# Redesigning a nanobody against a Gemmataceae PIN domain

A tryptophan on a helix, its broad ring flanked by smaller nonpolar residues, marks the site studied here. It belongs to the target, a PIN domain-containing protein from Gemmataceae. All structures and effects on binding were computed, and none was measured.

Target: MALYLLDTTTLTLLQRRHTRVTAAVVAHATDTLGVTTVNVEEVVGGWFALLRRAKTTTQEGQAAQALADAMGLLARFAVLPTTEAALDRFDRLVKLKLNVGKMDLKMAAVALEVGATVVTNNARDFARVPGLSWEDWAV

Starting nanobody: QVQLVESGGGLVQAGGSLRLSCAASGSTISNKLVGWYRQAPGKQRELVAAIISGGGTYYADSVKGRFTLSRDNAKNTVYLQMNSLKPEDTAVYYCNVYDGRDYWGQGTQVTVSS

Predicted starting complex, target first:
């Protein structure tokens, strides 16, 4: 039983019903599939921004639907927090100057702390992180 | 300051396709909420499609299945591929970027003849 953490790129493909990603999720039914609170913040924060800026009842309804759809997707997965230990590791990763965005480094830090494999369609950035296991389920 | 330039509008027969582009300068848009809105004469501006940081997308029911939103981070550009166009899609289409403030493009006219 393995632990996989899906990043936002993989979640986006799953939401769009990408054939290979969908099949991979089914194939890992006996594993633990999770997301980090970093990815939840990115997704939920985006749709909350759309909701808060709505100017009409139509726009508000549209943003609320987008948020509801995102919550339904996220509810399929375990949610792992960015612990203090993961944040300490994140700080060490930042000092390596890997040219990887801070959100991706925080996710990588969580994965390293818990021994998880990151599932991403943006392997280039995650491949730069020393010791990190990653897979791309879209290929 | 973010500047947005839409392009790709024009006149097309019903059933046809157009691809709109929104090229951004002055800031990257890969980590921002980007939306396409449209406004037909005498109507309120409505949300057509949006993309958030990380690539999640929303589509209005009236365009779902026909329109596809995509982002090219290397070109700092967002695209709206519009297929199976209908006369009801006739409007000025606007690109919007939100990063705590709204930035709007000038708009591009799409006209779908029957």
């Amino acid at each position: 039983m393995a632990l996989y953490l899906l990043d936002t790129t993989t979640l986006t493909l799953l939401q769009r019903r990408h054939t290979r990603v969908t099949a991979a999720v089914v194939a890992h039914a006996t594993d633990t599939l999770g997301v980090t609170t970093v990815n939840v913040e990115e997704v939920v924060g985006g749709w909350f921004a759309l909701l808060r800026r709505a100017k009409t009842t139509t726009q508000e309804g549209q943003a609320a639907q987008a948020l509801a759809d995102a919550m339904g997707l996220l509810a399929r997965f375990a949610v792992l927090p960015t612990t203090e230990a993961a944040l300490d590791r994140f700080d060490r990763l930042v000092k390596l100057k890997l040219n990887v965005g801070k959100m991706d480094l925080k996710m990588a830090a969580v994965a390293l702390e818990v021994g998880a494999t990151v599932v991403t369609n943006n392997a280039r950035d995650f491949a730069r992180v020393p010791g990190l296991s990653w897979e791309d389920w879209a290929v | 300051q973010v500047q947005l330039v839409e392009s790709g509008g024009g006149l097309v027969q019903a059933g046809g396709s157009l691809r709109l582009s929104c090229a951004a300068s002055g800031s990257t848009i890969s980590n921002k909420l980007v939306g396409w809105y449209r406004q037909a004469p005498g109507k309120q501006r409505e949300l057509v499609a949006a993309i958030i940081s990380g690539g999640g997308t929303y589509y209005a029911d009236s365009v779902k299945g026909r329109f596809t939103l995509s982002r090219d981070n290397a070109k700092n550009t967002v695209y709206l591929q519009m297929n199976s166009l209908k006369p009801e899609d006739t409007a000025v289409y606007y690109c919007n970027v939100y990063d705590g403030r709204d930035y709007w493009g000038q708009g591009t006219q799409v006209t779908v003849s029957s």

Numbering is sequential along each chain, not by an antibody scheme. Every change was made in the binder and compared with the baseline, the best design up to that step.

## Step 1: D102Y

D102, in the binder's CDR3, formed a salt bridge with target R53. Changing it to tyrosine was predicted to strongly disfavor binding. The variant could not be placed reliably, and losing the charge pair was a likely cause.

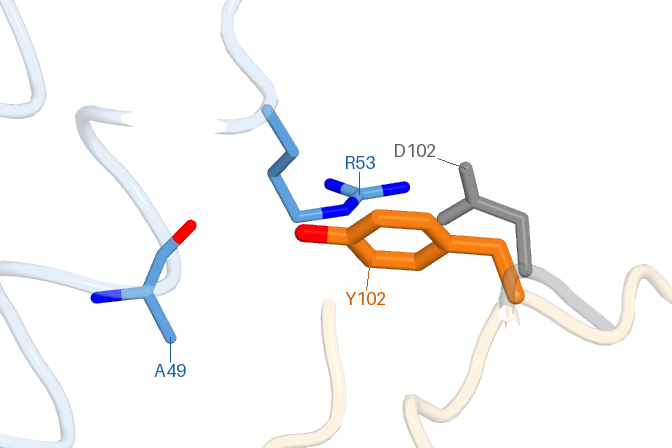
D102Y overlaid on the earlier pose near target A49 and R53, with the old side chain gray, the new one orange and target residues blue. In every panel, a dashed line is a polar contact in that particular model; the discussion ignores those that don't recur across predictions.

## Step 2: D102E

Glutamate lengthened the same salt-bridging side chain while keeping its charge. Set against the baseline, this variant was a much weaker predicted binder. No dependable pose emerged, suggesting that charge alone was not enough in this design.

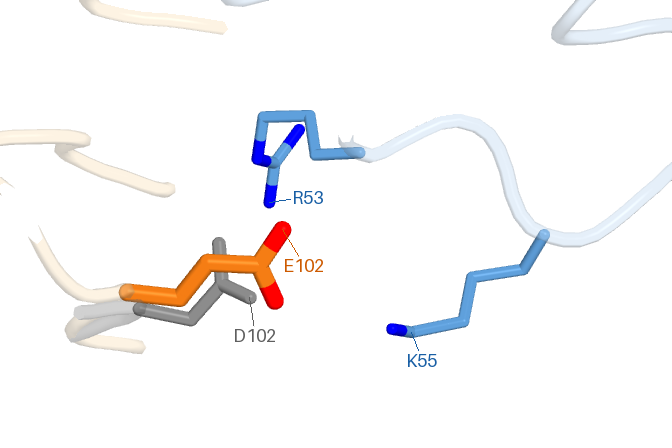
D102E overlaid on the earlier pose, with target R53 and K55.

## Step 3: G54L

The backbone of G54, in CDR2, hydrogen-bonded to target T12 and E42. With leucine here, the modelled interaction was greatly weakened and the pose became uncertain. Glycine permits close approach and unusual backbone angles, either of which leucine may have prevented.

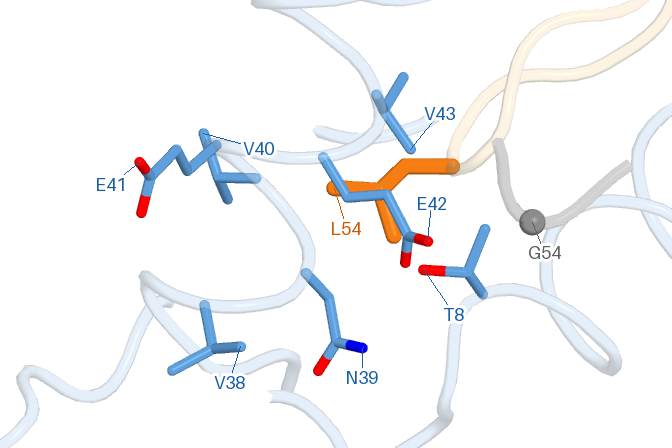
G54L overlaid on the earlier pose, with target T8 and V38 through V43.

## Step 4: I52T

I52, in CDR2, rested against target V43, G46 and W47. Versus the baseline, the threonine variant was expected to be by far the weaker binder. Its placement was unresolved, but a smaller, more polar side chain probably covered this nonpolar patch poorly.

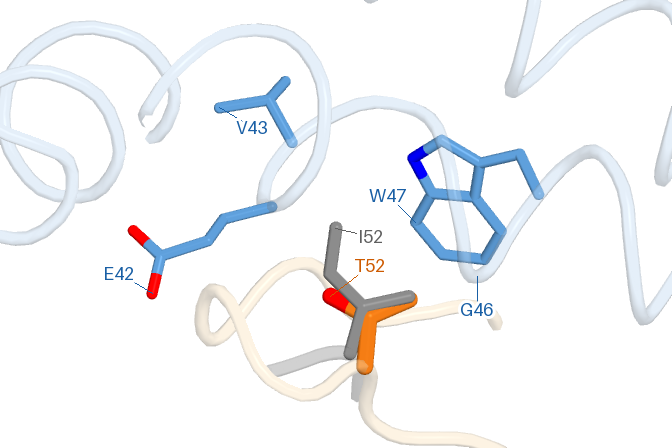
I52T with target E42, V43, G46 and W47.

## Step 5: S53H

S53, in CDR2, lay against target E42 and hydrogen-bonded to it. Histidine at this position was predicted to disfavor binding. With no trustworthy pose, one can only infer that its rigid ring replaced the small hydroxyl poorly.

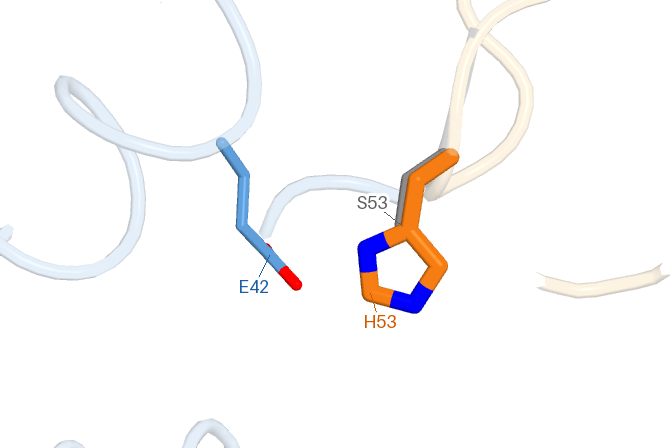
S53H beside target E42.

## Step 6: T57D

T57, in CDR2, only grazed target R16 and W47. The aspartate variant was computed to bind far more weakly than the baseline, and it lacked a convincing pose. The faint original contacts did not explain so large an effect.

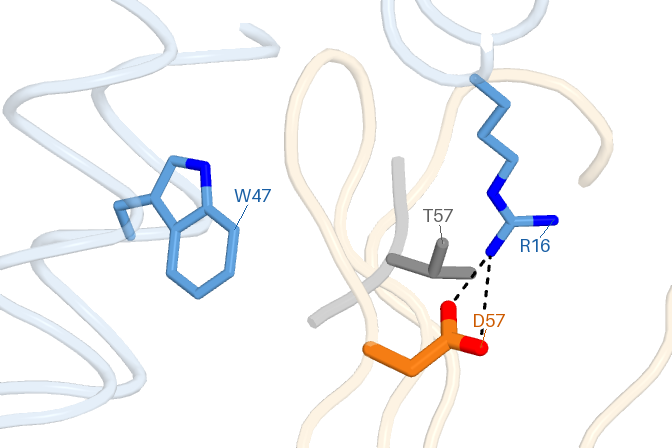
T57D with target R16 and W47.

## Step 7: Y98H

Y98, in CDR3, leaned on target A49 and R53. In the histidine variant, the predicted interaction was sharply weakened, leaving the pose in doubt. Aromatic rings can stack against arginine, and the smaller, more polar histidine may have done this less well.

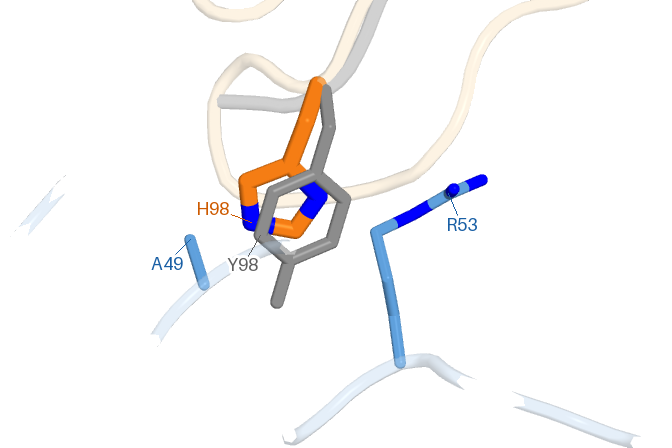
Y98H overlaid on the earlier pose, with target A49 and R53.

## Step 8: Y58M

Y58, in CDR2, contacted target W47, Q62 and A66. Versus the baseline, the methionine variant was predicted to be the stronger binder. M58 retained W47 and Q62 and reached L50 in place of A66. Its flexible, nonpolar chain perhaps followed the surface better than a flat ring. Y58M entered the baseline.

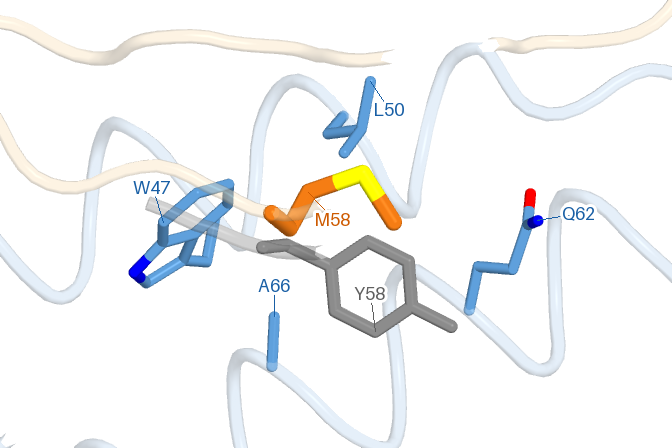
Y58M with target W47, L50, Q62 and A66.

## Step 9: D102E

The aspartate paired with target R53 was again changed to glutamate, now alongside binder M58. This was computed to disfavor binding heavily. The pose was again unreliable, so M58 had apparently not made the longer acid acceptable.

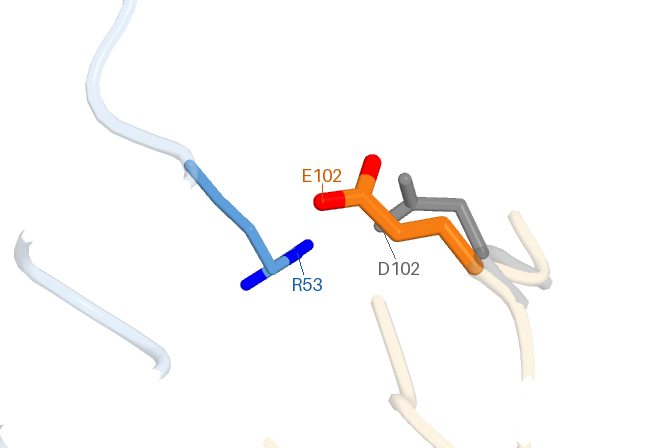
D102E overlaid on the earlier pose beside target R53.

## Step 10: G56F and D102E

G56, in CDR2, only brushed target T12, R16 and W47, while binder D102 held its salt bridge to target R53. With both changes, the variant was a far stronger predicted binder than the baseline.

F56 nestled among target T8, L11, T12, Q15, V43, W47 and L73. Binder E102 lay along target R53 and kept the salt bridge. The backbones of binder G54 and T57 gained hydrogen bonds to target E42 and Q15, respectively.

Since D102E alone had fared badly on this same baseline, the gain probably came from phenylalanine filling a largely nonpolar hollow, which may have steadied the complex enough to accommodate glutamate. G56F was never tested alone. Both changes were carried forward.

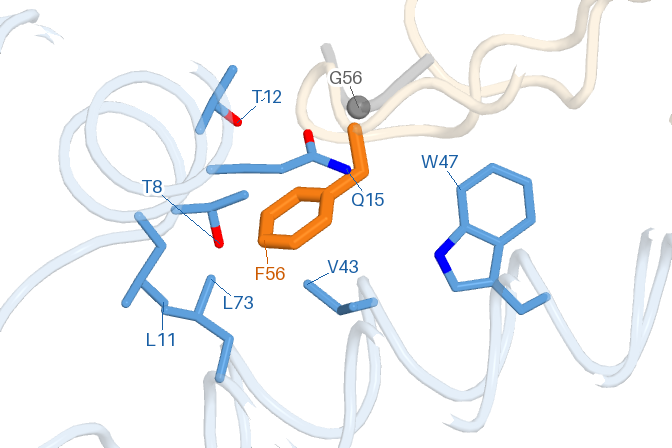
G56F with target T8, L11, T12, Q15, V43, W47 and L73.

## Step 11: N96Y

N96, in CDR3, hydrogen-bonded to target R53. In the tyrosine variant, the computed interaction was severely weakened, and no clear pose was found. The bulky ring may have broken that bond and crowded the other binder residues around the arginine.

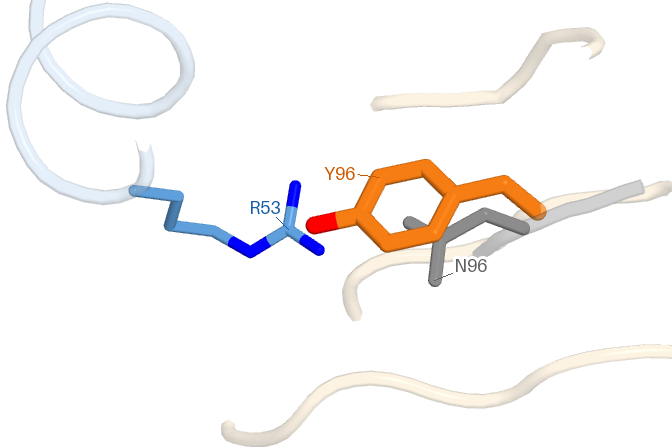
N96Y overlaid on the earlier pose beside target R53.

## Step 12: F56Y

This change added a hydroxyl to the binder ring seated between target T12, V43, W47 and their neighbors. The variant was predicted to bind about as well as the baseline. Y56 kept target T8, L11, T12, Q15 and V43 but lost W47 and L73. Binder M58 gained contact with target L50, while binder G54 lost its bond to target T12. The hollow apparently accepted either ring, and F56 stayed.

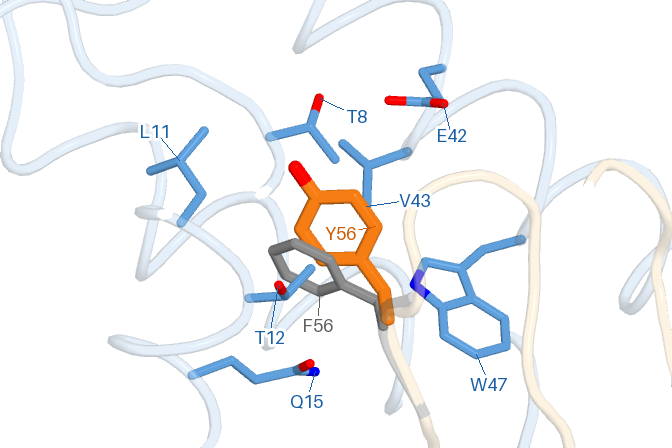
F56Y with target T8, L11, T12, Q15, E42, V43 and W47.

## Step 13: L33F

L33, in CDR1, sat against target A49 and L50. Phenylalanine here had a roughly neutral influence on predicted binding. F33 kept L50 and traded A49 for target R53. Binder A50 and F56 gained contacts with target W47 and A70, respectively, while binder Y98 lost target A49. At target E42, binder S53 lost its hydrogen bond and G54 switched to a backbone-to-backbone bond. These shifts seemingly cancelled out, and L33 was retained.

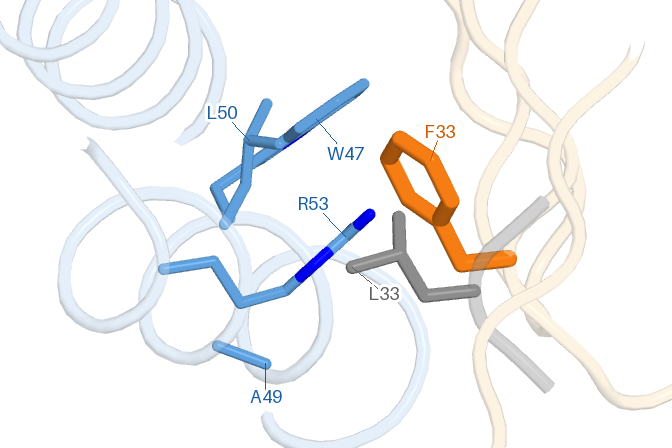
L33F with target W47, A49, L50 and R53.

## Step 14: S53Y

The binder serine hydrogen-bonded to target E42 was changed to tyrosine. Set against the baseline, this variant was a weaker modelled binder. Y53 still touched E42 but made no hydrogen bond, and binder G54 also lost a bond to that glutamate. As with histidine, a stiff ring seemed a poor partner for the acid.

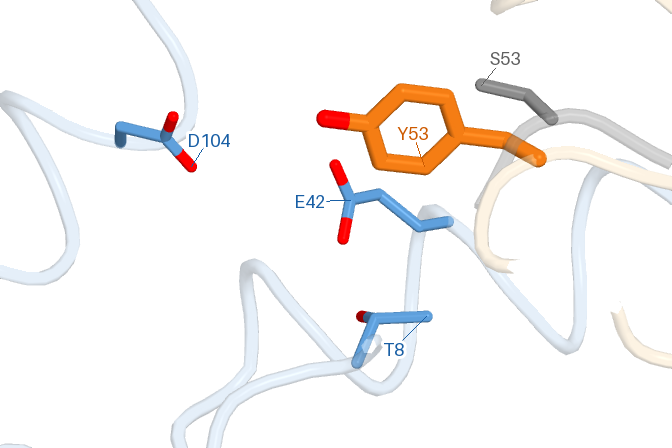
S53Y with target T8, E42 and D104.

## Step 15: S53R

The same serine, still bonded to target E42, was changed to arginine. In this variant, the predicted interaction was strengthened. The binder's new R53 formed a salt bridge with E42, and binder G54 switched to bonding with that residue's backbone. Binder F56 gained target A70, while binder E102 no longer lay along the target's own R53 but kept its salt bridge. Flexibility and positive charge probably supplied what the rings had lacked. S53R was kept.

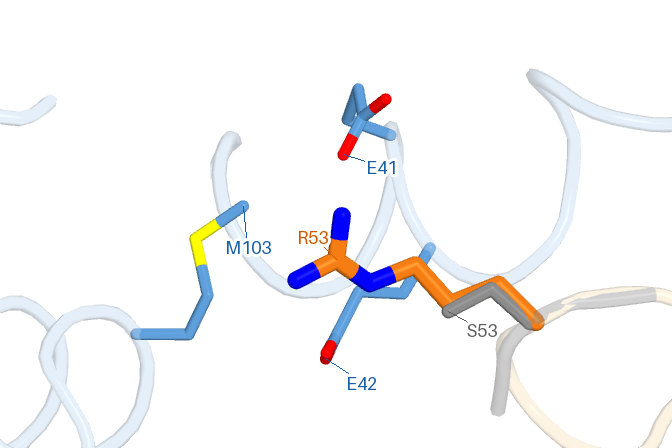
S53R with target E41, E42 and M103.

## What this target wants

The best design combined S53R, G56F, Y58M and D102E, and was predicted to bind far better than the starting nanobody, with a confidently modelled interface.

Final nanobody: QVQLVESGGGLVQAGGSLRLSCAASGSTISNKLVGWYRQAPGKQRELVAAIIRGGFTMYADSVKGRFTLSRDNAKNTVYLQMNSLKPEDTAVYYCNVYDGREYWGQGTQVTVSS

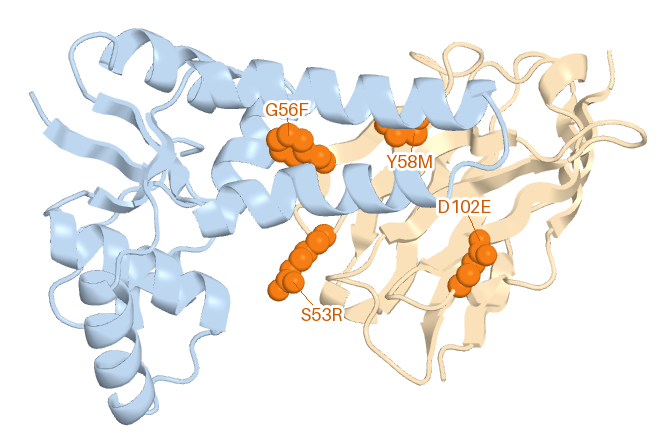
The final complex, with the target pale blue, the binder pale orange and side chains that differ from the start as orange spheres.

The predictions favor nonpolar cover around target W47, supplied by CDR2: isoleucine at binder position 52, methionine at 58, and phenylalanine or tyrosine at 56, filling the hollow by target L11, T12 and V43. At binder position 33, leucine and phenylalanine serve about equally against target L50.

They also favor opposite charges on either side of that patch. Target E42 is best met by arginine at binder position 53, with glycine at 54 offering its backbone. Target R53 is best surrounded by binder N96, Y98 and an acid at 102, where glutamate was accommodated only once an aromatic ring occupied 56.

In the binder, the predictions argue against histidine or tyrosine at 53, leucine at 54, threonine at 52, aspartate at 57, histidine at 98, and tyrosine at 96 or 102.